# Reshaping a minibinder against a bacterial PTS EIIA domain

A glutamine stands out among the mostly nonpolar side chains along one helix of the target, a bacterial PTS EIIA type-2 domain-containing protein. An 81-residue minibinder is modelled against this helix and nearby loops. Every structure and outcome here is computed, and none comes from measurement.

Target sequence: MDQHLTENFSIANVITEDLVNLELQATTKEDAIKELTALLYQHNLITDVAGFLEDVFNREKEGMTGLGQGIAIPHGKSDCVTKTSLVVGKTAQPVPWESLDDEPVSIIILFAVRNVEANTLHIKLLQKVAMLLADETFIEELHHATTKEKMIELLSKEPE

Starting binder: SILRRVQALSGEVEAKLNYLAEIGPKDPMRLFLSAYAFGKIRNRTKAIARAGTAGENQDELREFYRRLQAIKKEAKEMLAE

Backbone model:
């Protein structure tokens, strides 16, 4: 029996095409996070750019967010967040990032999390994303995706 | 067999991680990293089983067993917090 029938959550509930930027101009970790934060602000998902950035960078000091294979998963758990969301970006060239495999990243999945949802939606979102990223075929498809529609399709898959 | 032992322990680990996700551990990033590590093992174990190649992959499966034991210990620690 597939346990997905008892866990009826989809990543599509927290990301839309408006939260995908496949042409990040950033060449540093800081600038990549700033560029994605600006997208959140533009769509009213955060209320304070500087406050959110401070929360993200403070979290970066607590441990690595580069998982390897070109992917980073930075976090902003913050009172500035109006709706728990994912924002996803791809850079044209890999960006230096503290990573488990000592390689740079080109795909950034930024978690913007309301503090009141840290023990509910946030945790379910984290588990789902972790299981998707554990699939090597999924990783390859993320790297080859060239449209926002494909990116949303991929992120909406259920883990096996 | 080592494959069956890995599959059984994998089920135990999955149940613990799912329960942690439901109740909410103090450190969600520990849960994330545990789920990610578990998922890689689960996916590779399934591939070995589907191909019928457990005999050719005994050392890898023994390593998976050890890693699953470590994840189980981490999950138990998170549950105790």
């Amino acid at each position: 029996m597939d346990q997905h029938l008892t866990e009826n959550f989809s990543i599509a509930n927290v990301i839309t095409e408006d939260l995908v930027n496949l042409e990040l101009q950033a060449t540093t970790k800081e600038d990549a996070i700033k560029e994605l934060t600006a997208l959140l602000y533009q769509h009213n998902l955060i209320t304070d750019v500087a406050g959110f950035l401070e929360d993200v960078f403070n979290r970066e000091k607590e441990g690595m967010t580069g998982l390897g294979q070109g992917i980073a998963i930075p976090h902003g758990k913050s009172d500035c967040v109006t709706k728990t969301s994912l924002v996803v970006g791809k850079t044209a060239q890999p960006v230096p990032w503290e990573s488990l495999d000592d390689e740079p990243v080109s795909i950034i999945i930024l978690f913007a999390v309301r503090n009141v949802e840290a023990n509910t939606l946030h945790i379910k979102l984290l588990q789902k994303v972790a299981m998707l990223l554990a699939d090597e075929t999924f990783i390859e498809e993320l790297h080859h995706a060239t449209t926002k529609e494909k990116m949303i399709e991929l992120l909406s898959k259920e883990p096996e | 067999s080592i494959l069956r032992r890995v599959q059984a322990l994998s089920g135990e680990v999955e149940a613990k991680l799912n329960y942690l996700a439901e109740i909410g551990p103090k450190d969600p990033m520990r849960l994330f990293l545990s789920a990610y590590a578990f998922g890689k093992i689960r996916n590779r174990t399934k591939a070995i089983a589907r191909a019928g190649t457990a005999g050719e992959n005994q050392d890898e499966l023994r390593e998976f067993y050890r890693r699953l034991q470590a994840i189980k210990k981490e999950a138990k620690e998170m549950l105790a917090e």

That glutamine, target Gln127, forms a hydrogen bond with Asn18 on the binder's first helix, while the binder's second helix supplies most of the other contacts. All mutations are in the binder, and each variant is compared with the baseline, the best design so far.

## 1. Tyrosine 36 to leucine and glycine 39 to tyrosine

Both positions lie on the second helix. Tyr36 rests against target Leu67, Leu133 and Ala134, while Gly39 only grazes target Met131 and Ala134.

The pair is predicted to strengthen binding greatly and becomes the baseline. Leu36 fits against target Ala130, Leu133 and Ala134, and Tyr39 covers target Ala130 and Met131. The ring plausibly fills space that glycine leaves empty, though either mutation could supply the gain.

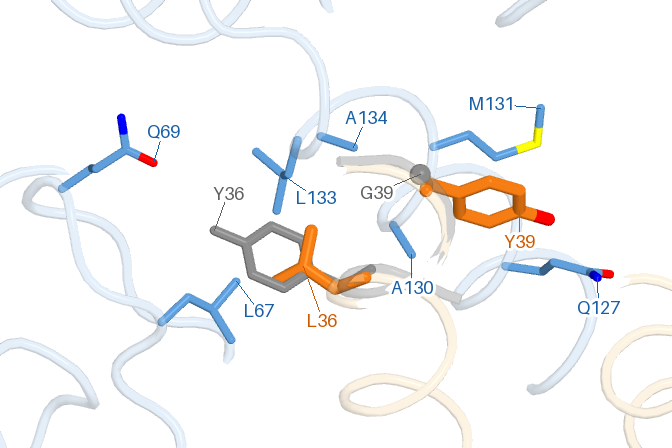
Tyrosine 36 to leucine and glycine 39 to tyrosine, with old side chains in gray, new ones in orange and target residues, including Ala130, Met131 and Leu133, in blue. Throughout, dashed lines are the polar contacts of just the one model drawn; a bond that most other predictions lack is treated as absent in the text.

## 2. Asparagine 18 to histidine and phenylalanine 32 to tyrosine

Asn18 hydrogen-bonds to target Gln127. Phe32, on the second helix, sits among target Leu67, Ile73, Leu126, Val129 and Ala130.

This variant is a far poorer predicted binder. His18 hardly reaches the glutamine, Tyr32 keeps only target Leu67 and Ala130, and binder Met29 loses target His75. A hydroxyl may be costly in such nonpolar surroundings, but the lost hydrogen bond could also matter.

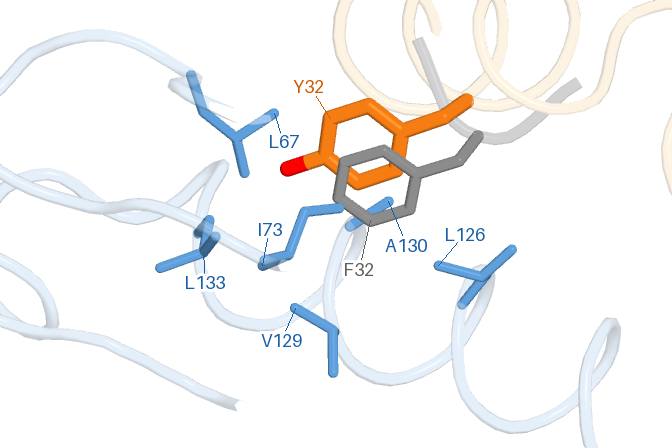
Phenylalanine 32 to tyrosine, with target Leu67, Ile73, Leu126, Val129 and Ala130.

## 3. Asparagine 18 to histidine and glycine 24 to tyrosine

The change to Asn18, partner of target Gln127, now comes with one at Gly24, a loop residue that brushes target Asn119.

The calculation disfavors the combination. His18 keeps the hydrogen bond this time, and Tyr24 makes only glancing contact with target Ile123. The loop may prefer glycine's backbone freedom, or histidine may fit less well, but the contacts do not settle it.

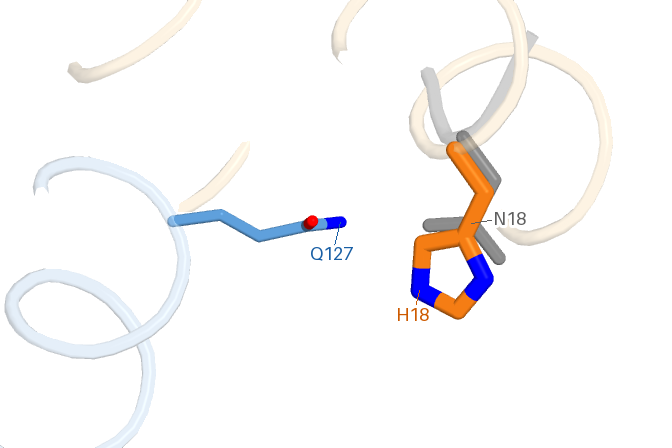
Asparagine 18 to histidine, beside target Gln127.

## 4. Lysine 46 to arginine

Lys46, on the second helix, makes marginal contact with target Glu160.

Predicted binding is essentially unchanged, so lysine stays. Arginine meets the glutamate just as lightly, suggesting that one positive side chain serves as well as the other at this edge.

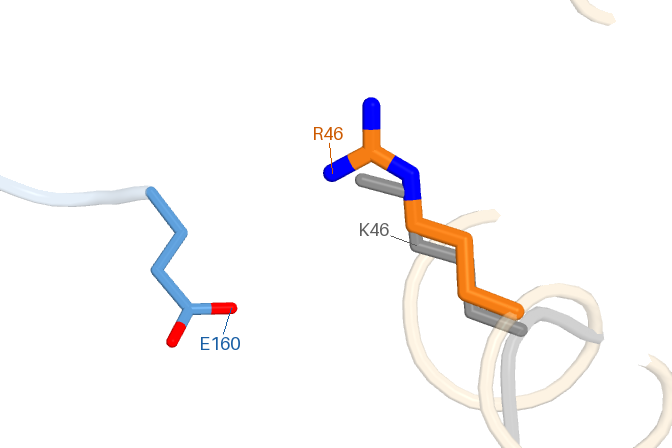
Lysine 46 to arginine, with target Glu160.

## 5. Proline 25 to leucine

Pro25, in the loop before the second helix, lies against target Ile123.

The mutation is predicted to destabilize the complex. Leu25 merely skims target Asn119, and binder Pro28 also loses its contact with target Ile123. Proline's rigid ring probably shapes the turn that presents both residues to the isoleucine.

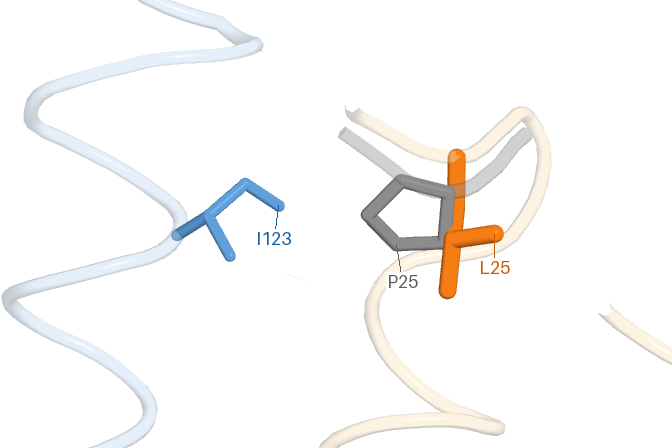
Proline 25 to leucine, with target Ile123.

## 6. Methionine 29 to arginine, lysine 40 to glutamate and arginine 42 to tyrosine

Along the second helix, Met29 contacts target Ile73 and His75, Lys40 leans on target Ala134, and Arg42 grazes target Met131 and Glu160.

Together the mutations are predicted to impair binding severely, and no reliable bound arrangement emerges. Burying arginine's charge in methionine's place is a possible cause, although the effects cannot be separated.

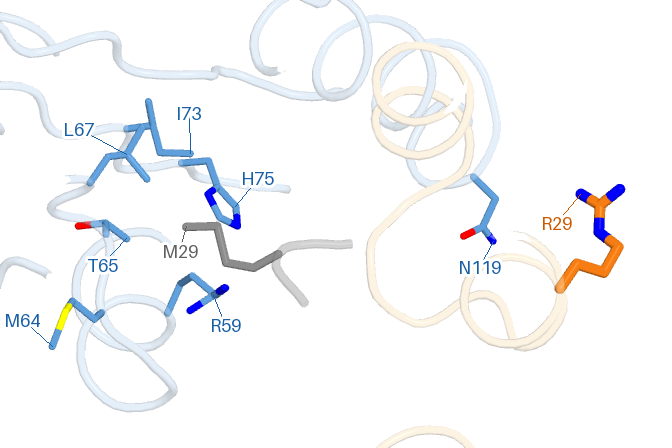
Methionine 29 to arginine, laid onto the earlier design's pose, with target Arg59, Ile73 and His75.

## 7. Alanine 21 to methionine

Ala21, on the first helix, scarcely reaches target Ile123 and Gln127 in the baseline.

Methionine is predicted to improve binding and is carried forward. Its longer side chain settles against both residues. The hydrogen bond from binder Asn18 to target Gln127 disappears, so the added packing appears to outweigh that loss.

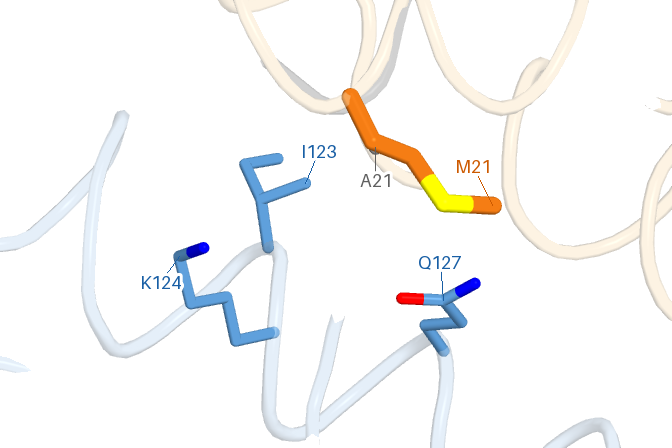
Alanine 21 to methionine, with target Ile123, Lys124 and Gln127.

## 8. Lysine 46 to arginine

In the baseline carrying Met21, Lys46 has no lasting contact with the target.

The calculation favors neither residue, and the baseline stands. Arg46 only brushes target Glu160. Opposite charges probably add little when they meet so loosely.

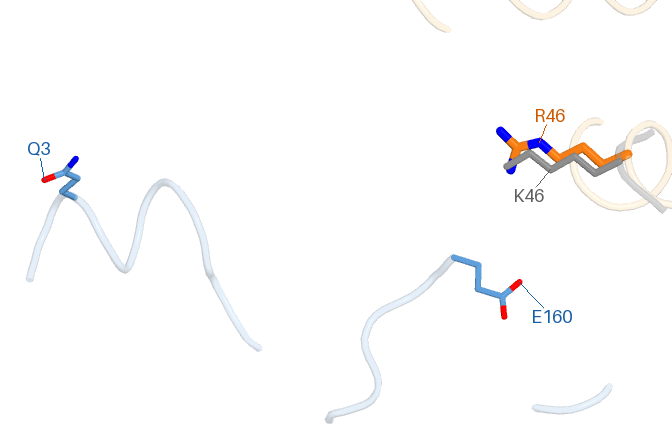
Lysine 46 to arginine, with target Gln3 and Glu160.

## 9. Glycine 11 to serine, phenylalanine 32 to tyrosine and tyrosine 39 to histidine

Gly11, on the first helix, makes no steady contact, and Phe32 occupies its nonpolar pocket. Tyr39 covers target Ala130 and Met131 and, in this baseline, hydrogen-bonds to target Gln127.

These mutations are predicted to weaken binding sharply. Ser11 remains out of contact, Tyr32 loses target Val129, and His39 lies against target Met131 and Ala134 without the hydrogen bond. The binder shifts, parting its Met21 from target Gln127 and its Pro25 and Pro28 from target Ile123. The altered rings are the likeliest causes, though neither is tested alone.

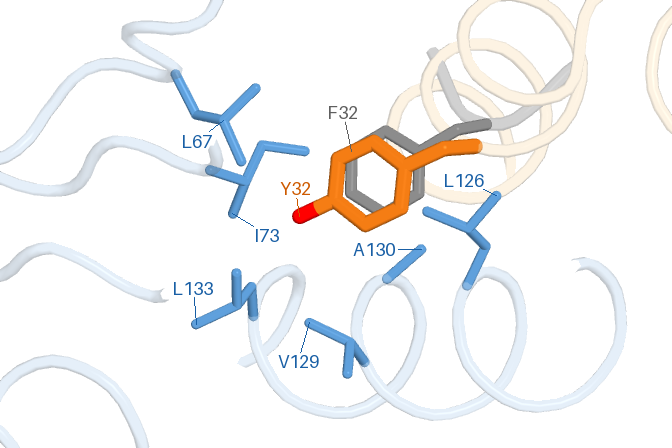
Phenylalanine 32 to tyrosine, among target Leu67, Ile73, Leu126, Val129 and Ala130.

## 10. Leucine 36 to valine

Leu36 nestles against target Ala130, Leu133 and Ala134.

Valine makes a poorer predicted binder. It touches target Leu67 and Ala130 but gives up Leu133 and Ala134, and a new hydrogen bond from binder Lys40 to target Gln69 does not compensate. Valine's shorter reach and lower helix propensity may both contribute.

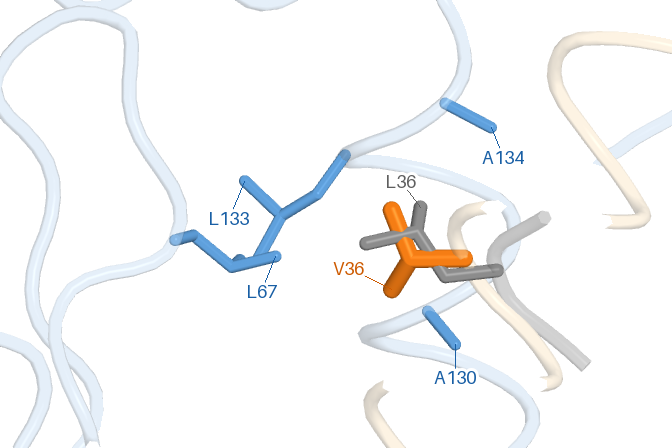
Leucine 36 to valine, with target Leu67, Ala130, Leu133 and Ala134.

## 11. Methionine 21 to alanine, leucine 31 to tryptophan and lysine 76 to aspartate

Met21 contacts target Ile123 and Gln127. Leu31, on the second helix, just skims target Ile123, and Lys76, on the third, has no steady target partner.

The set is predicted to stabilize the complex and becomes the baseline. Trp31 spreads over target Leu126 and Gln127. Ala21 retains only faint contacts, but binder Asn18 regains its hydrogen bond to target Gln127. Asp76 stays out of contact. The broad tryptophan ring plausibly replaces methionine's packing while leaving room for that bond, although its contribution is not isolated.

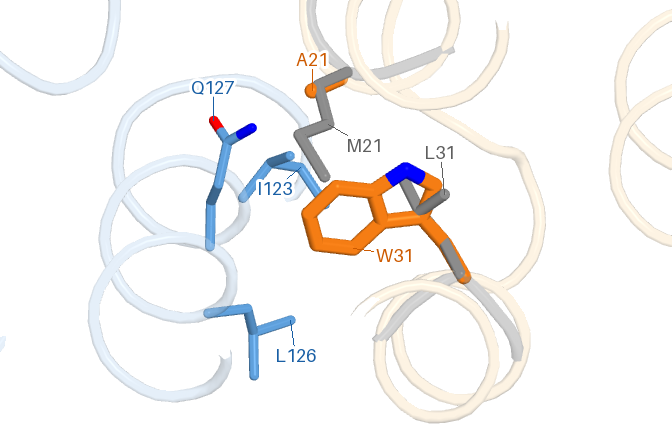
Methionine 21 to alanine and leucine 31 to tryptophan, with target Ile123, Leu126 and Gln127.

## 12. Leucine 36 to valine

With binder Trp31 in place, Leu36 still meets target Ala130, Leu133 and Ala134.

Here valine is strongly disfavored by the calculation. It again trades target Leu133 and Ala134 for Leu67, and binder Arg42 loses the hydrogen bond it makes in this baseline to the backbone of target Glu160. The repeated pattern suggests that leucine's reach along the target helix matters.

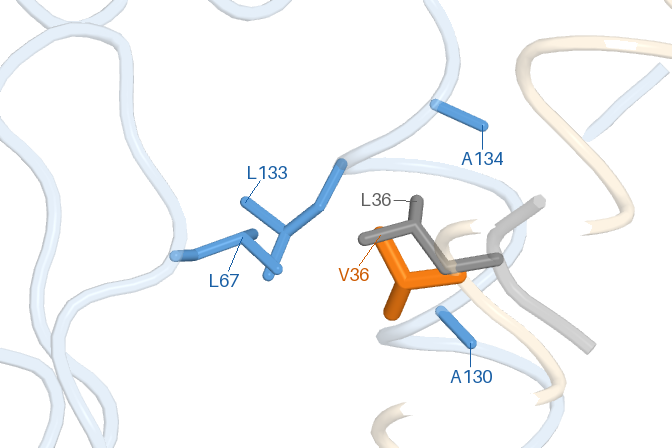
Leucine 36 to valine, beside target Leu67, Ala130, Leu133 and Ala134.

## 13. Tryptophan 31 to arginine, tyrosine 39 to aspartate and asparagine 43 to serine

Trp31 and Tyr39 between them engage target Leu126, Gln127, Ala130 and Met131. Asn43, farther along the second helix, hydrogen-bonds to the backbone of target Ala134.

The result is a much poorer predicted binder, which cannot be placed on the target with confidence. Charged groups probably substitute badly for rings over this largely nonpolar surface, and serine may be too short for the backbone bond.

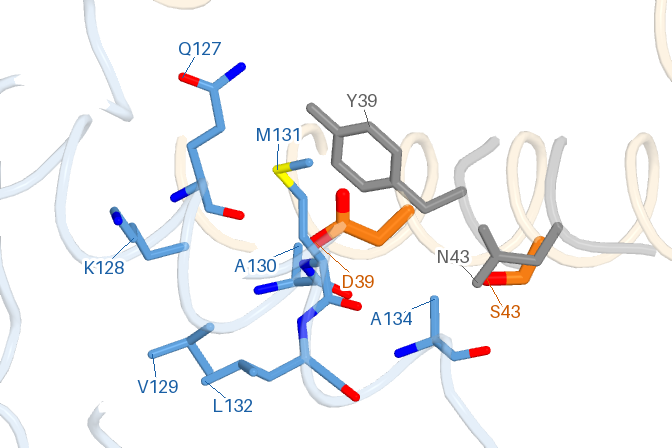
Tyrosine 39 to aspartate and asparagine 43 to serine, laid onto the earlier design's pose, with target Gln127, Ala130, Met131 and Ala134.

## 14. Asparagine 18 to threonine, phenylalanine 32 to leucine and tyrosine 39 to tryptophan

Asn18 and Tyr39 both hydrogen-bond to target Gln127, while Phe32 bridges the target's helix and its loop residues Leu67 and Ile73.

The combination is predicted to destabilize the complex markedly. Thr18 makes no steady contact, and Trp39 covers target Gln127, Ala130 and Met131 without a hydrogen bond. Leu32 loses target Leu67 and Val129. Binder Met29 gains target Thr65, but binder Arg42 loses its bond to target Glu160. Lost hydrogen bonds and an underfilled pocket may share the blame.

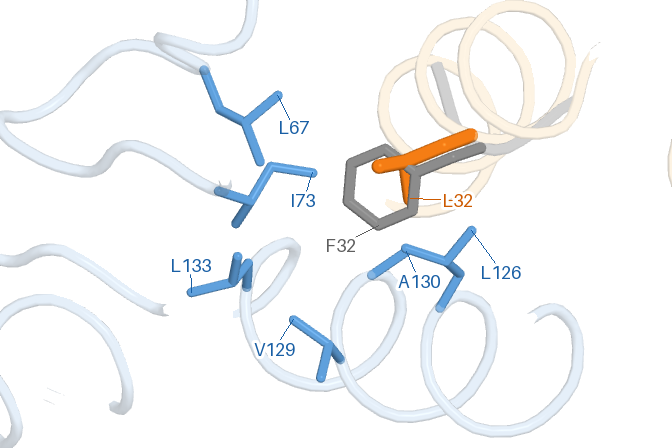
Phenylalanine 32 to leucine, with target Leu67, Ile73, Leu126, Val129 and Ala130.

## 15. Tyrosine 39 to glycine, lysine 40 to arginine and arginine 67 to glutamate

Tyr39 engages target Gln127, Ala130 and Met131, and Lys40 rests on target Ala134. Binder Arg67, on the third helix, has no lasting target contact.

This variant is predicted to weaken binding greatly. Gly39 only grazes target Ala134, and binder Arg42 loses its bond to target Glu160. Because Arg40 keeps lysine's contact and Glu67 makes none, removal of the tyrosine ring is the most plausible cause.

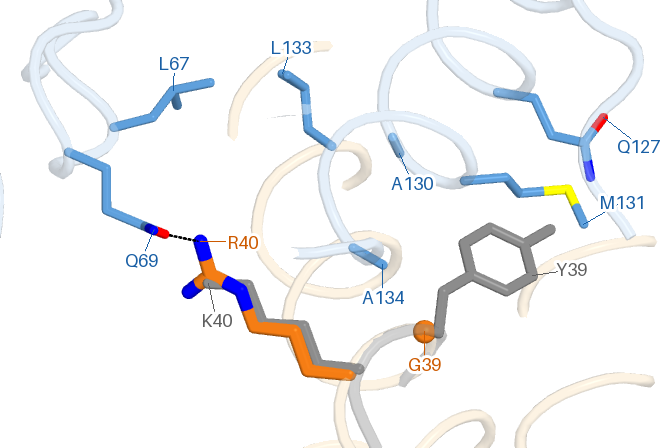
Tyrosine 39 to glycine and lysine 40 to arginine, with target Gln127, Ala130, Met131 and Ala134.

## 16. Phenylalanine 32 to leucine and asparagine 43 to tryptophan

Phe32 contacts target Leu67, Ile73, Leu126, Val129 and Ala130, and Asn43 bonds to the backbone of target Ala134.

The pair is predicted to impair binding. Leu32 loses target Val129 and Ala130, and Trp43 exchanges the hydrogen bond for packing against target Asp135. Binder Met29 and Leu33 pick up target Thr65 and Leu100 respectively, while binder Leu36 trades target Ala134 for Leu67. These new contacts apparently do not repay what is lost along the target helix.

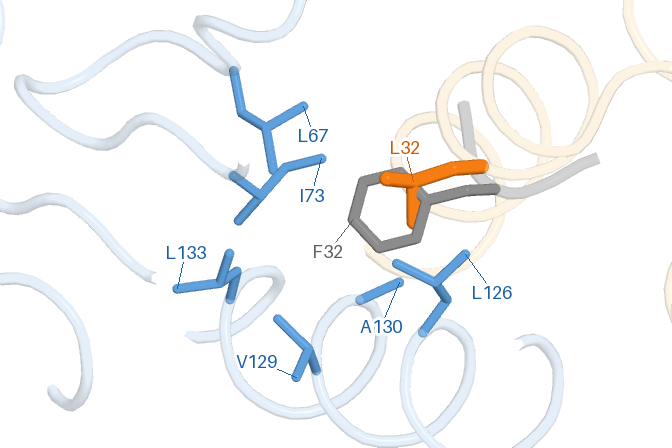
Phenylalanine 32 to leucine, among target Leu67, Ile73, Leu126, Val129 and Ala130.

## What this target wants from a binder

The best design is variant 11, a far better predicted binder than the start, with a confidently modelled interface. It carries leucine 31 to tryptophan, tyrosine 36 to leucine, glycine 39 to tyrosine and lysine 76 to aspartate.

Final binder: SILRRVQALSGEVEAKLNYLAEIGPKDPMRWFLSALAFYKIRNRTKAIARAGTAGENQDELREFYRRLQAIKKEADEMLAE

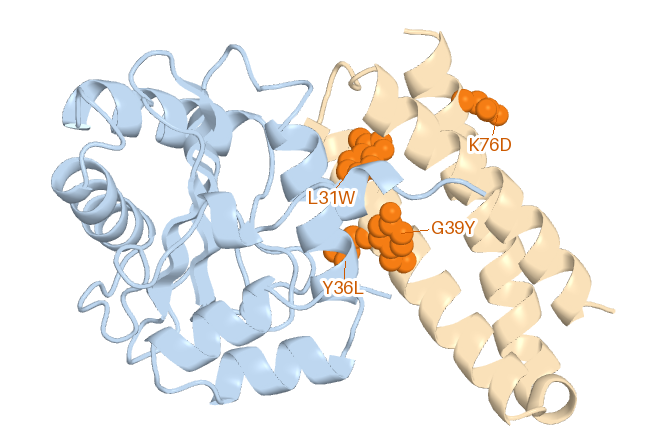
The whole final complex, with the target in pale blue, the binder in pale orange and side chains that differ from the start as orange spheres.

The predictions favor a nonpolar face on the binder's second helix. Phenylalanine at 32 fills the pocket between target Leu67, Ile73 and Val129, and leucine at 36 reaches target Leu133 and Ala134. Broad rings flank them, with tryptophan at 31 over target Leu126 and tyrosine at 39 over target Ala130 and Met131. Binder Met29 covers target Ile73 and His75, while prolines at 25 and 28 meet target Ile123.

Around this core, the favored design forms hydrogen bonds from Asn18 and Tyr39 to target Gln127, and from Arg42 and Asn43 to the target backbone at Glu160 and Ala134. Binder position 46 accepts lysine or arginine about equally.

The clearest changes to avoid, according to the calculation, are valine at binder position 36 and leucine at 25. Combined mutations also argue, less directly, against tyrosine or leucine at 32, removing the ring at 39, replacing the asparagines at 18 and 43, and placing a charge at 29, 31 or 39.